The target is an antibiotic biosynthesis monooxygenase from Actinomycetes, or possibly one domain of it. The binder, a nanobody, is modelled against a mostly helical site bordered by loops and a strand. Nothing is measured in a laboratory: structures are predicted, and each effect is judged by how a model scores the interface.

Target sequence: MDQPFTLVGTARPKPERAEELRQLLLSFVEPTRQEPGCLEYHFHEDRDSPGVFVFYEAWRSEEDLNAHLALPHLRDFWQRRMDYLERDLEIRYLTMHSPYQERDSRVSDGATSSSANLPVSQ

Starting nanobody: EVQLVESGGGLVQPGGSLTLSCAASGSTFSIYLMAWYRQAPGKKRELVAGISSRGITFYMDSVKGRFTISRDNAKNSVYLQMNSLRAEDTAVYYCAAFEVKDPDEEYWGQGTLVTVSS

Co-folded model of the target and the binder:
Amino acid sequence: MDQPFTLVGTARPKPERAEELRQLLLSFVEPTRQEPGCLEYHFHEDRDSPGVFVFYEAWRSEEDLNAHLALPHLRDFWQRRMDYLERDLEIRYLTMHSPYQERDSRVSDGATSSSANLPVSQ
Amino acid sequence: EVQLVESGGGLVQPGGSLTLSCAASGSTFSIYLMAWYRQAPGKKRELVAGISSRGITFYMDSVKGRFTISRDNAKNSVYLQMNSLRAEDTAVYYCAAFEVKDPDEEYWGQGTLVTVSS
């Protein structure tokens, strides 16, 4: 199975639009996580640069990312992004060298079973 | 630089079937992601289905299992087979072609009306 298609993106908003952009980008998170091709989708603010936003994404494939970007609200954001940004998005597409272990957050096997080892935490 | 022309819309009864076609001209069809969108009166335009240049398909949940998208690069065409049609599928359907990482490479057809009447 091929490794996920992953990226890290940085958005640097105009200062006066930063809160508006934060809320807009936050609003993408739950719908994106519901897409079948989305493995991980995380939105962050840079701890050393308040107001600078960072998103980390993992997709089943590049084509699944392309399907995501075809969604109307993503096309709308893409067309209007410079209204929010001081400079264009910086996106780094990554090659994953480490093995990927997909989280299975809802195991629905019949036993739910107490047989799970007790991994302490991840 | 790319022209898209939809066809195949019309009036159909609930439970019926329809095939939409979209013919492209003016540029190399095979490099684009092709997608169908629809817009019902008073509603936002929504994605219906798409197919990548490599043939990978995706569907919104409300049409999965009922609609099938396909492409024929030799004919520069994309198709949407719509089965088990419902009144809520009534909309103008638009074909689009785009390079998702280049906003200037986005082209739209004029739309074709699909009416599903009970």
């Amino acid at each position: 199975m091929d490794q996920p298609f992953t990226l890290v993106g940085t958005a640097r908003p105009k200062p006066e639009r930063a809160e508006e952009l934060r809320q807009l980008l936050l609003s993408f998170v739950e719908p994106t996580r519901q897409e079948p091709g989305c493995l991980e989708y995380h939105f962050h603010e840079d701890r050393d640069s308040p107001g600078v936003f960072v998103f980390y994404e993992a997709w089943r494939s590049e084509e699944d990312l392309n399907a995501h970007l075809a969604l109307p609200h993503l096309r709308d954001f893409w067309q209007r992004r410079m209204d929010y940004l001081e400079r264009d998005l910086e996106i780094r597409y990554l090659t994953m060298h480490s093995p990927y272990q997909e989280r299975d957050s809802r195991v629905s096997d019949g036993a739910t079973s107490s047989s799970a080892n007790l991994p302490v935490s991840q | 630089e790319v022209q898209l022309v939809e066809s195949g819309g019309g009036l159909v009864q609930p439970g019926g079937s329809l095939t939409l076609s979209c013919a492209a001209s003016g540029s190399t069809f095979s490099i684009y992601l092709m997608a169908w969108y629809r817009q019902a009166p008073g509603k936002k335009r929504e994605l219906v289905a798409g197919i990548s240049s490599r043939g990978i398909t995706f569907y919104m949940d409300s049409v999965k299992g009922r609609f099938t998208i396909s492409r024929d690069n030799a004919k520069n065409s994309v198709y949407l087979q719509m089965n088990s049609l419902r009144a809520e599928d009534t909309a103008v359907y638009y074909c689009a072609a785009f390079e998702v990482k280049d906003p200037d490479e986005e082209y739209w057809g004029q739309g074709t009306l699909v009416t599903v009447s009970s």

Numbering is sequential along each chain and follows no antibody scheme. In the starting design, the binder's Leu47, Phe58 and Phe98 gather around target Ala70, whose backbone accepts a hydrogen bond from binder Tyr37. CDR3 extends toward target Arg75, Trp78, Gln79 and Tyr93.

The first variant changes Phe58 to Glu in CDR2, replacing a ring that rests on target Ala67 and Ala70. Predicted affinity falls sharply, and the model cannot place the binder with confidence. A carboxylate is probably a poor partner for these nonpolar methyl groups.

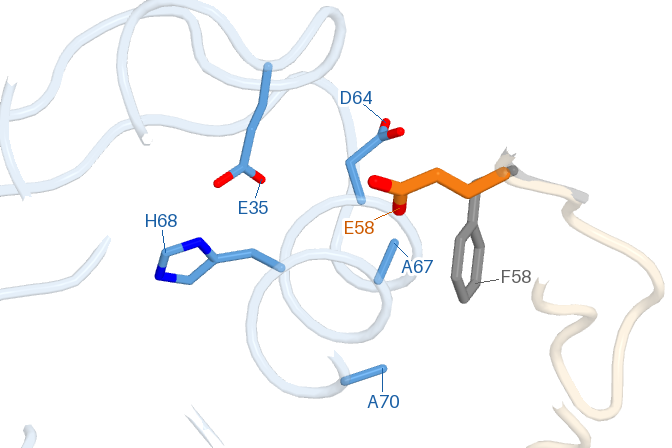
Phe58 to Glu near target Ala67, His68 and Ala70, with the old side chain gray, the new one orange and target residues blue. Only one of the repeated predictions is pictured each time, with dashes for its possible hydrogen bonds; only those that persist from model to model count as bonds in the text.

Phe58 to Leu puts an aliphatic side chain against the same two alanines. The substitution is predicted to be strongly deleterious. No reliable pose emerges, suggesting that hydrophobicity alone cannot replace the ring's reach and flat face.

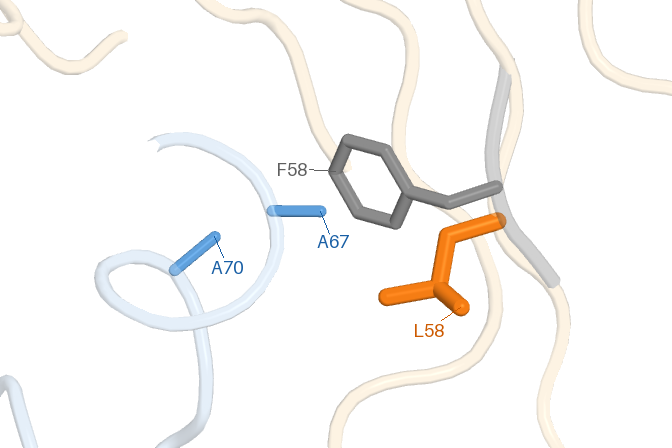
Phe58 to Leu beside target Ala67 and Ala70.

In CDR3, Lys101 to Leu alters a residue lying against target Tyr93. The change is predicted to be neutral and is not kept. Leucine maintains that contact, so the lysine's charge seems dispensable, and binder Asp104 gains a salt bridge to target Arg81 without evident benefit.

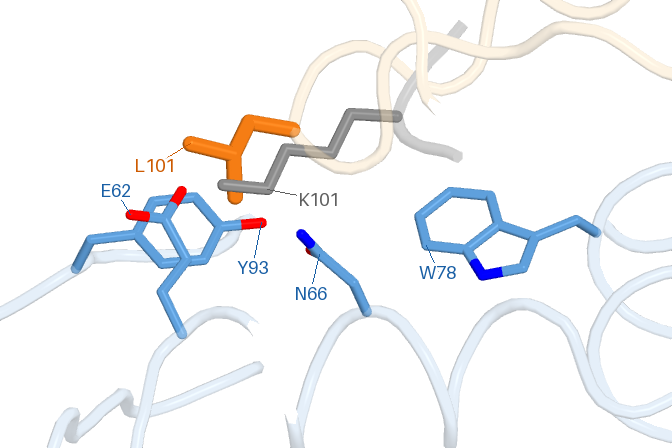
Lys101 to Leu with target Glu62, Asn66, Trp78 and Tyr93.

Another variant combines Lys101 to Asp with Pro103 to Gly, where the old residues touch target Tyr93 and Trp78, respectively. The modelled interaction gets much stronger, and this becomes the best design so far. Asp101 only grazes Tyr93, Gly103 has no stable contact, and binder Asp104 pairs with target Arg81. That bridge also appears in the neutral Leu101 variant, so the contacts do not readily explain the gain. Glycine may let the loop settle more comfortably, but neither substitution can be credited alone.

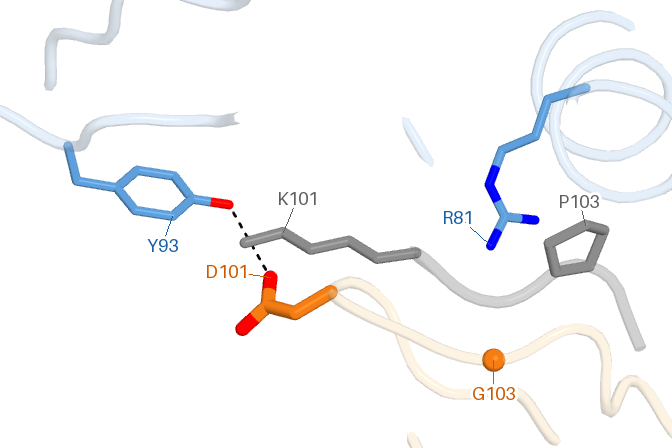
Lys101 to Asp and Pro103 to Gly with target Arg81 and Tyr93.

On this new background, Leu33 to Ser is paired with Glu106 to Asp. Leu33 in CDR1 contacts target Asn66, while Glu106 in CDR3 lies against target Arg75 and Gln79, forming a salt bridge with the arginine. The pair is inferior by the score and is dropped. The binder adopts a different pose, with Ser33 on target Pro72 and Asp106 still paired with Arg75. Losing leucine's bulk may permit the shift, although this variant cannot separate the two effects.

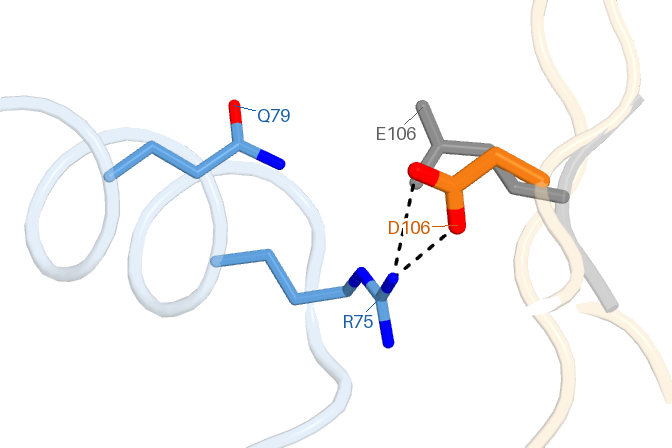
Glu106 to Asp, one of the paired substitutions, with target Arg75 and Gln79.

Glu106 to Asp is then made alone, shortening the acid that meets target Arg75 and Gln79. Predicted affinity rises, and the substitution is carried forward. Asp106 retains the salt bridge and the Gln79 contact, while binder Asp101 now sits against target Tyr93. The shorter side chain may seat CDR3 better. The preceding loss therefore probably stems from Ser33, alone or in combination.

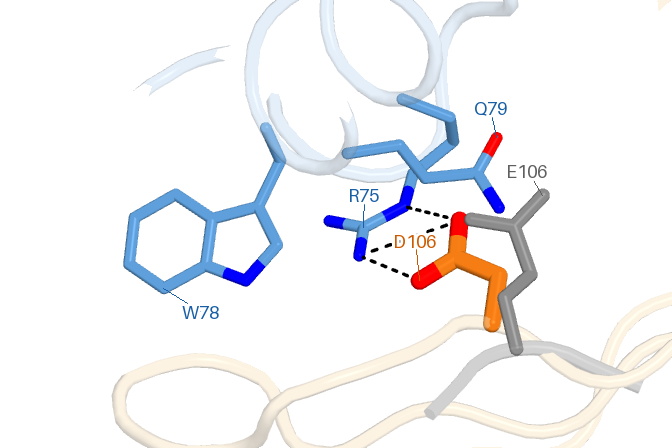
Glu106 to Asp with target Arg75, Trp78 and Gln79.

Phe98 to Asn replaces the CDR3 ring that contacts target Ala70 and Arg75. By the model, this variant is far less likely to bind than the best design so far. Its placement is uncertain, plausibly because a small polar amide cannot cover the alanine and the arginine's hydrocarbon stem.

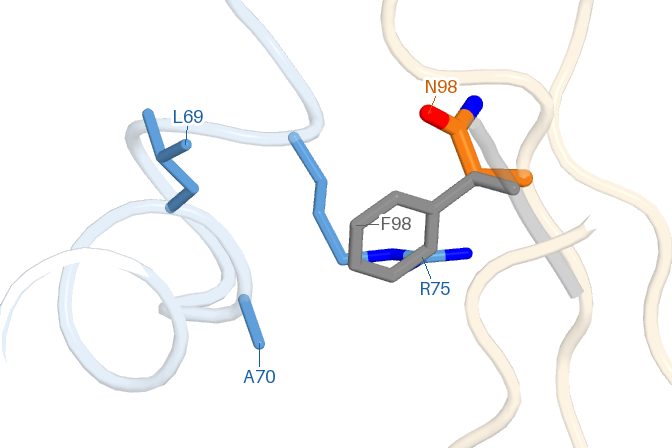
Phe98 to Asn with target Leu69, Ala70 and Arg75.

Phe98 to Leu offers those same target residues a smaller nonpolar partner. The modelled interaction gets weaker, so phenylalanine stays. Leu98 keeps both contacts, and the backbone of binder Glu99 gains hydrogen bonds to target Arg75 and Trp78, but Asp101 loses its packing against target Tyr93. Leucine appears to fill the ring's role in part, and better than asparagine does.

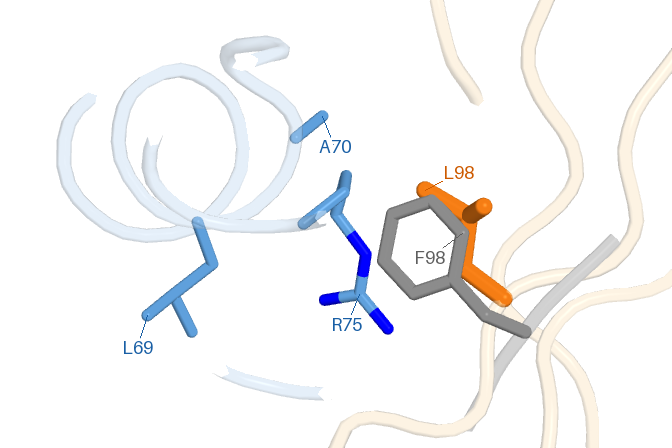
Phe98 to Leu with target Leu69, Ala70 and Arg75.

Phe58 to Leu recurs in the best design so far, where the ring spans target Asn66, Ala67 and Ala70. Predicted affinity falls steeply. The model finds no convincing arrangement, so the altered CDR3 apparently cannot compensate for the missing ring.

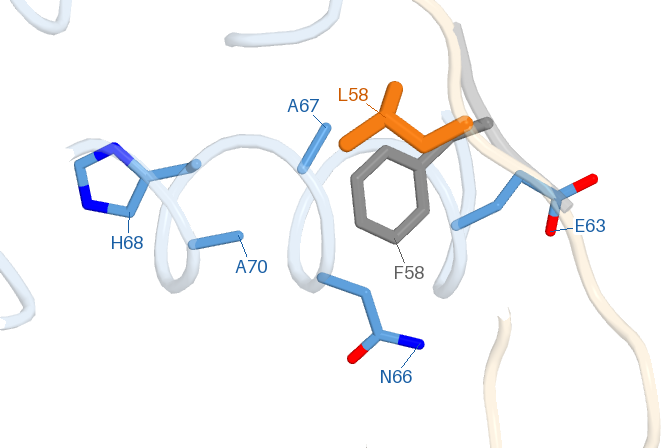
Phe58 to Leu with target Asn66, Ala67 and Ala70.

Arg54 to Lys exchanges the CDR2 residue that forms a salt bridge with target Glu62. Predicted affinity is about the same, and arginine is retained. Lysine makes the same bridge, suggesting that either positive group serves.

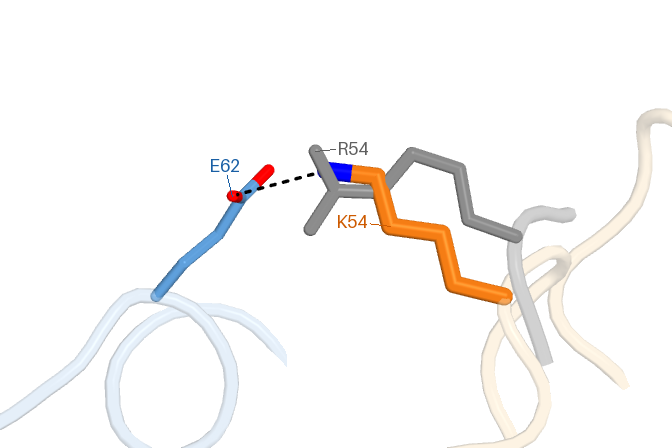
Arg54 to Lys opposite target Glu62.

Phe98 to Gln and Asp106 to Asn together replace the ring on target Ala70 and Arg75 and the acid that engages Arg75 and Gln79. The combination is far inferior by the score and yields no dependable pose. Both nonpolar packing and charge pairing are probably lost, though their shares cannot be separated.

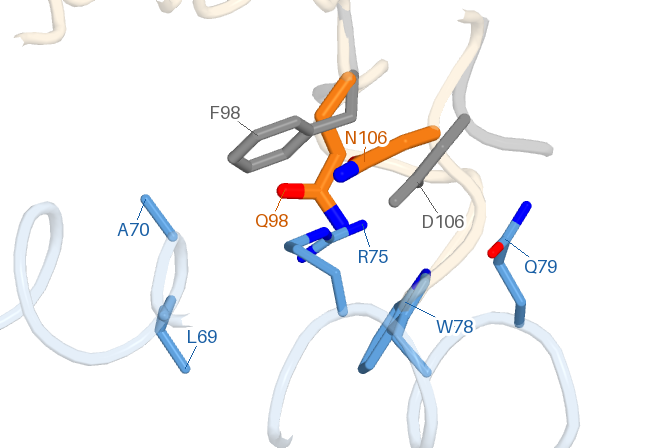
Phe98 to Gln and Asp106 to Asn with target Ala70, Arg75 and Gln79.

Phe58 to Tyr adds a hydroxyl to the ring covering target Asn66, Ala67 and Ala70. The modelled interaction gets much weaker, leaving the binder's position unresolved. The hydroxyl may lack room or a hydrogen-bond partner. Together with the glutamate and leucine results, this points to a close fit for an unsubstituted aromatic ring.

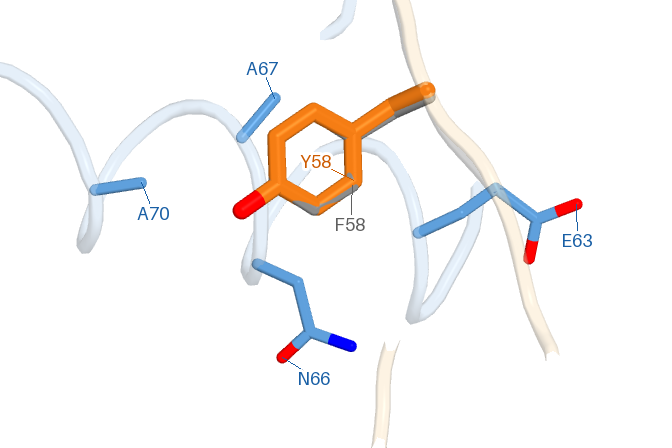
Phe58 to Tyr with target Glu63, Asn66, Ala67 and Ala70.

Asp101 to Ala and Asp106 to Lys change two CDR3 acids, the first touching target Tyr93 and the second Arg75 and Gln79. Together they are predicted to be severely deleterious, and no trustworthy complex results. Repulsion between Lys106 and target Arg75 is a likely cause, but Ala101 may contribute.

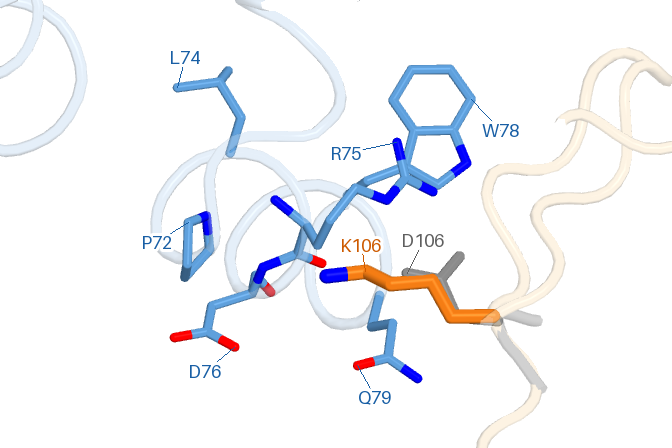
Asp106 to Lys with target Arg75, Asp76 and Gln79.

Glu99 to Ile alters a CDR3 residue that only brushes target Arg75. The modelled interaction is essentially unchanged, and glutamate stays. Isoleucine makes equally marginal contact, which may explain why such different chemistry is tolerated.

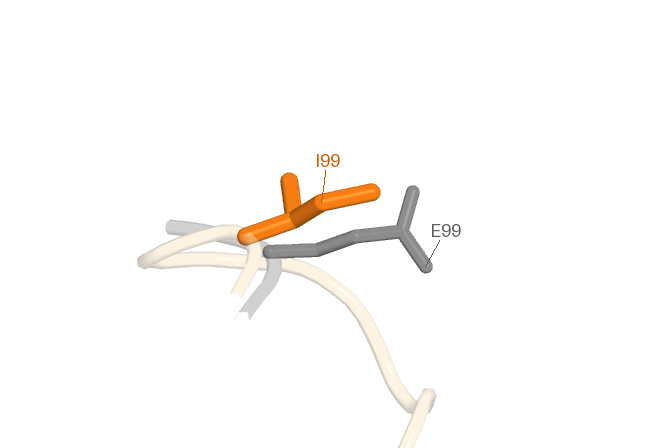
Glu99 to Ile, with no target residue close enough to be drawn.

Thr57 to Pro changes a CDR2 residue in glancing contact with target Glu63. The variant is more likely to bind, by the model, and becomes the best design so far. Pro57 has no persistent target partner, so contacts do not explain the gain. Proline may stiffen the backbone between the binder's interface residues Ile56 and Phe58.

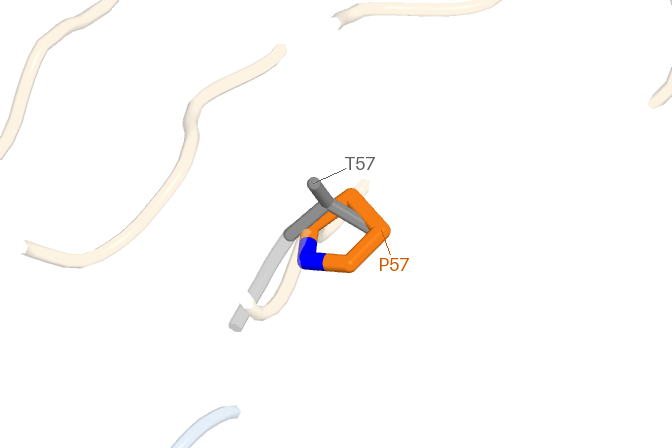
Thr57 to Pro, with no target residue near enough to be shown.

Phe58 to Leu and Phe98 to Leu jointly remove the rings that meet at target Ala70 and reach Asn66, Ala67 and Arg75. Predicted affinity falls greatly, and the pair is discarded. The model settles on no credible pose, as with Leu58 alone, which could by itself account for the loss.

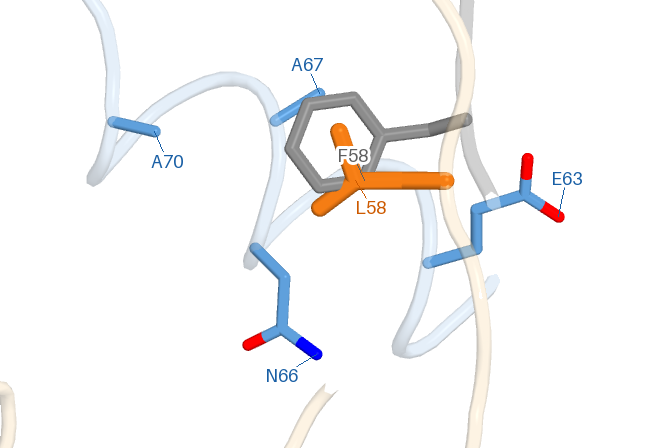
Phe58 to Leu, one of the paired substitutions, with target Asn66, Ala67 and Ala70.

The best design overall carries Thr57 to Pro, Lys101 to Asp, Pro103 to Gly and Glu106 to Asp. It is far superior to the start by the score, and its interface is confidently predicted. In that complex, Asp101, the Gly103 backbone and Asp106 form hydrogen bonds to target Tyr93, Arg81 and Gln79, respectively.

Final nanobody: EVQLVESGGGLVQPGGSLTLSCAASGSTFSIYLMAWYRQAPGKKRELVAGISSRGIPFYMDSVKGRFTISRDNAKNSVYLQMNSLRAEDTAVYYCAAFEVDDGDEDYWGQGTLVTVSS

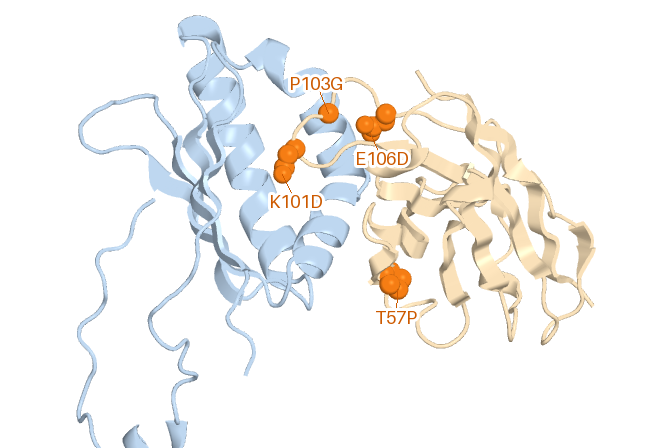
The whole final complex, with the target pale blue, the binder pale orange and side chains that differ from the start as orange spheres.

Against this target, the predictions favor phenylalanines at binder positions 58 and 98, enclosing target Ala70 alongside Tyr37 and Leu47. Around that core they favor a short acid at 106 facing target Arg75, Asp101 together with Gly103, proline at 57 and probably leucine at 33. Position 54 accepts arginine or lysine opposite target Glu62, and position 99 tolerates glutamate or isoleucine. The changes to avoid are smaller or more polar replacements for either ring, even tyrosine at 58, and probably serine at 33 or loss of the negative charge at 106.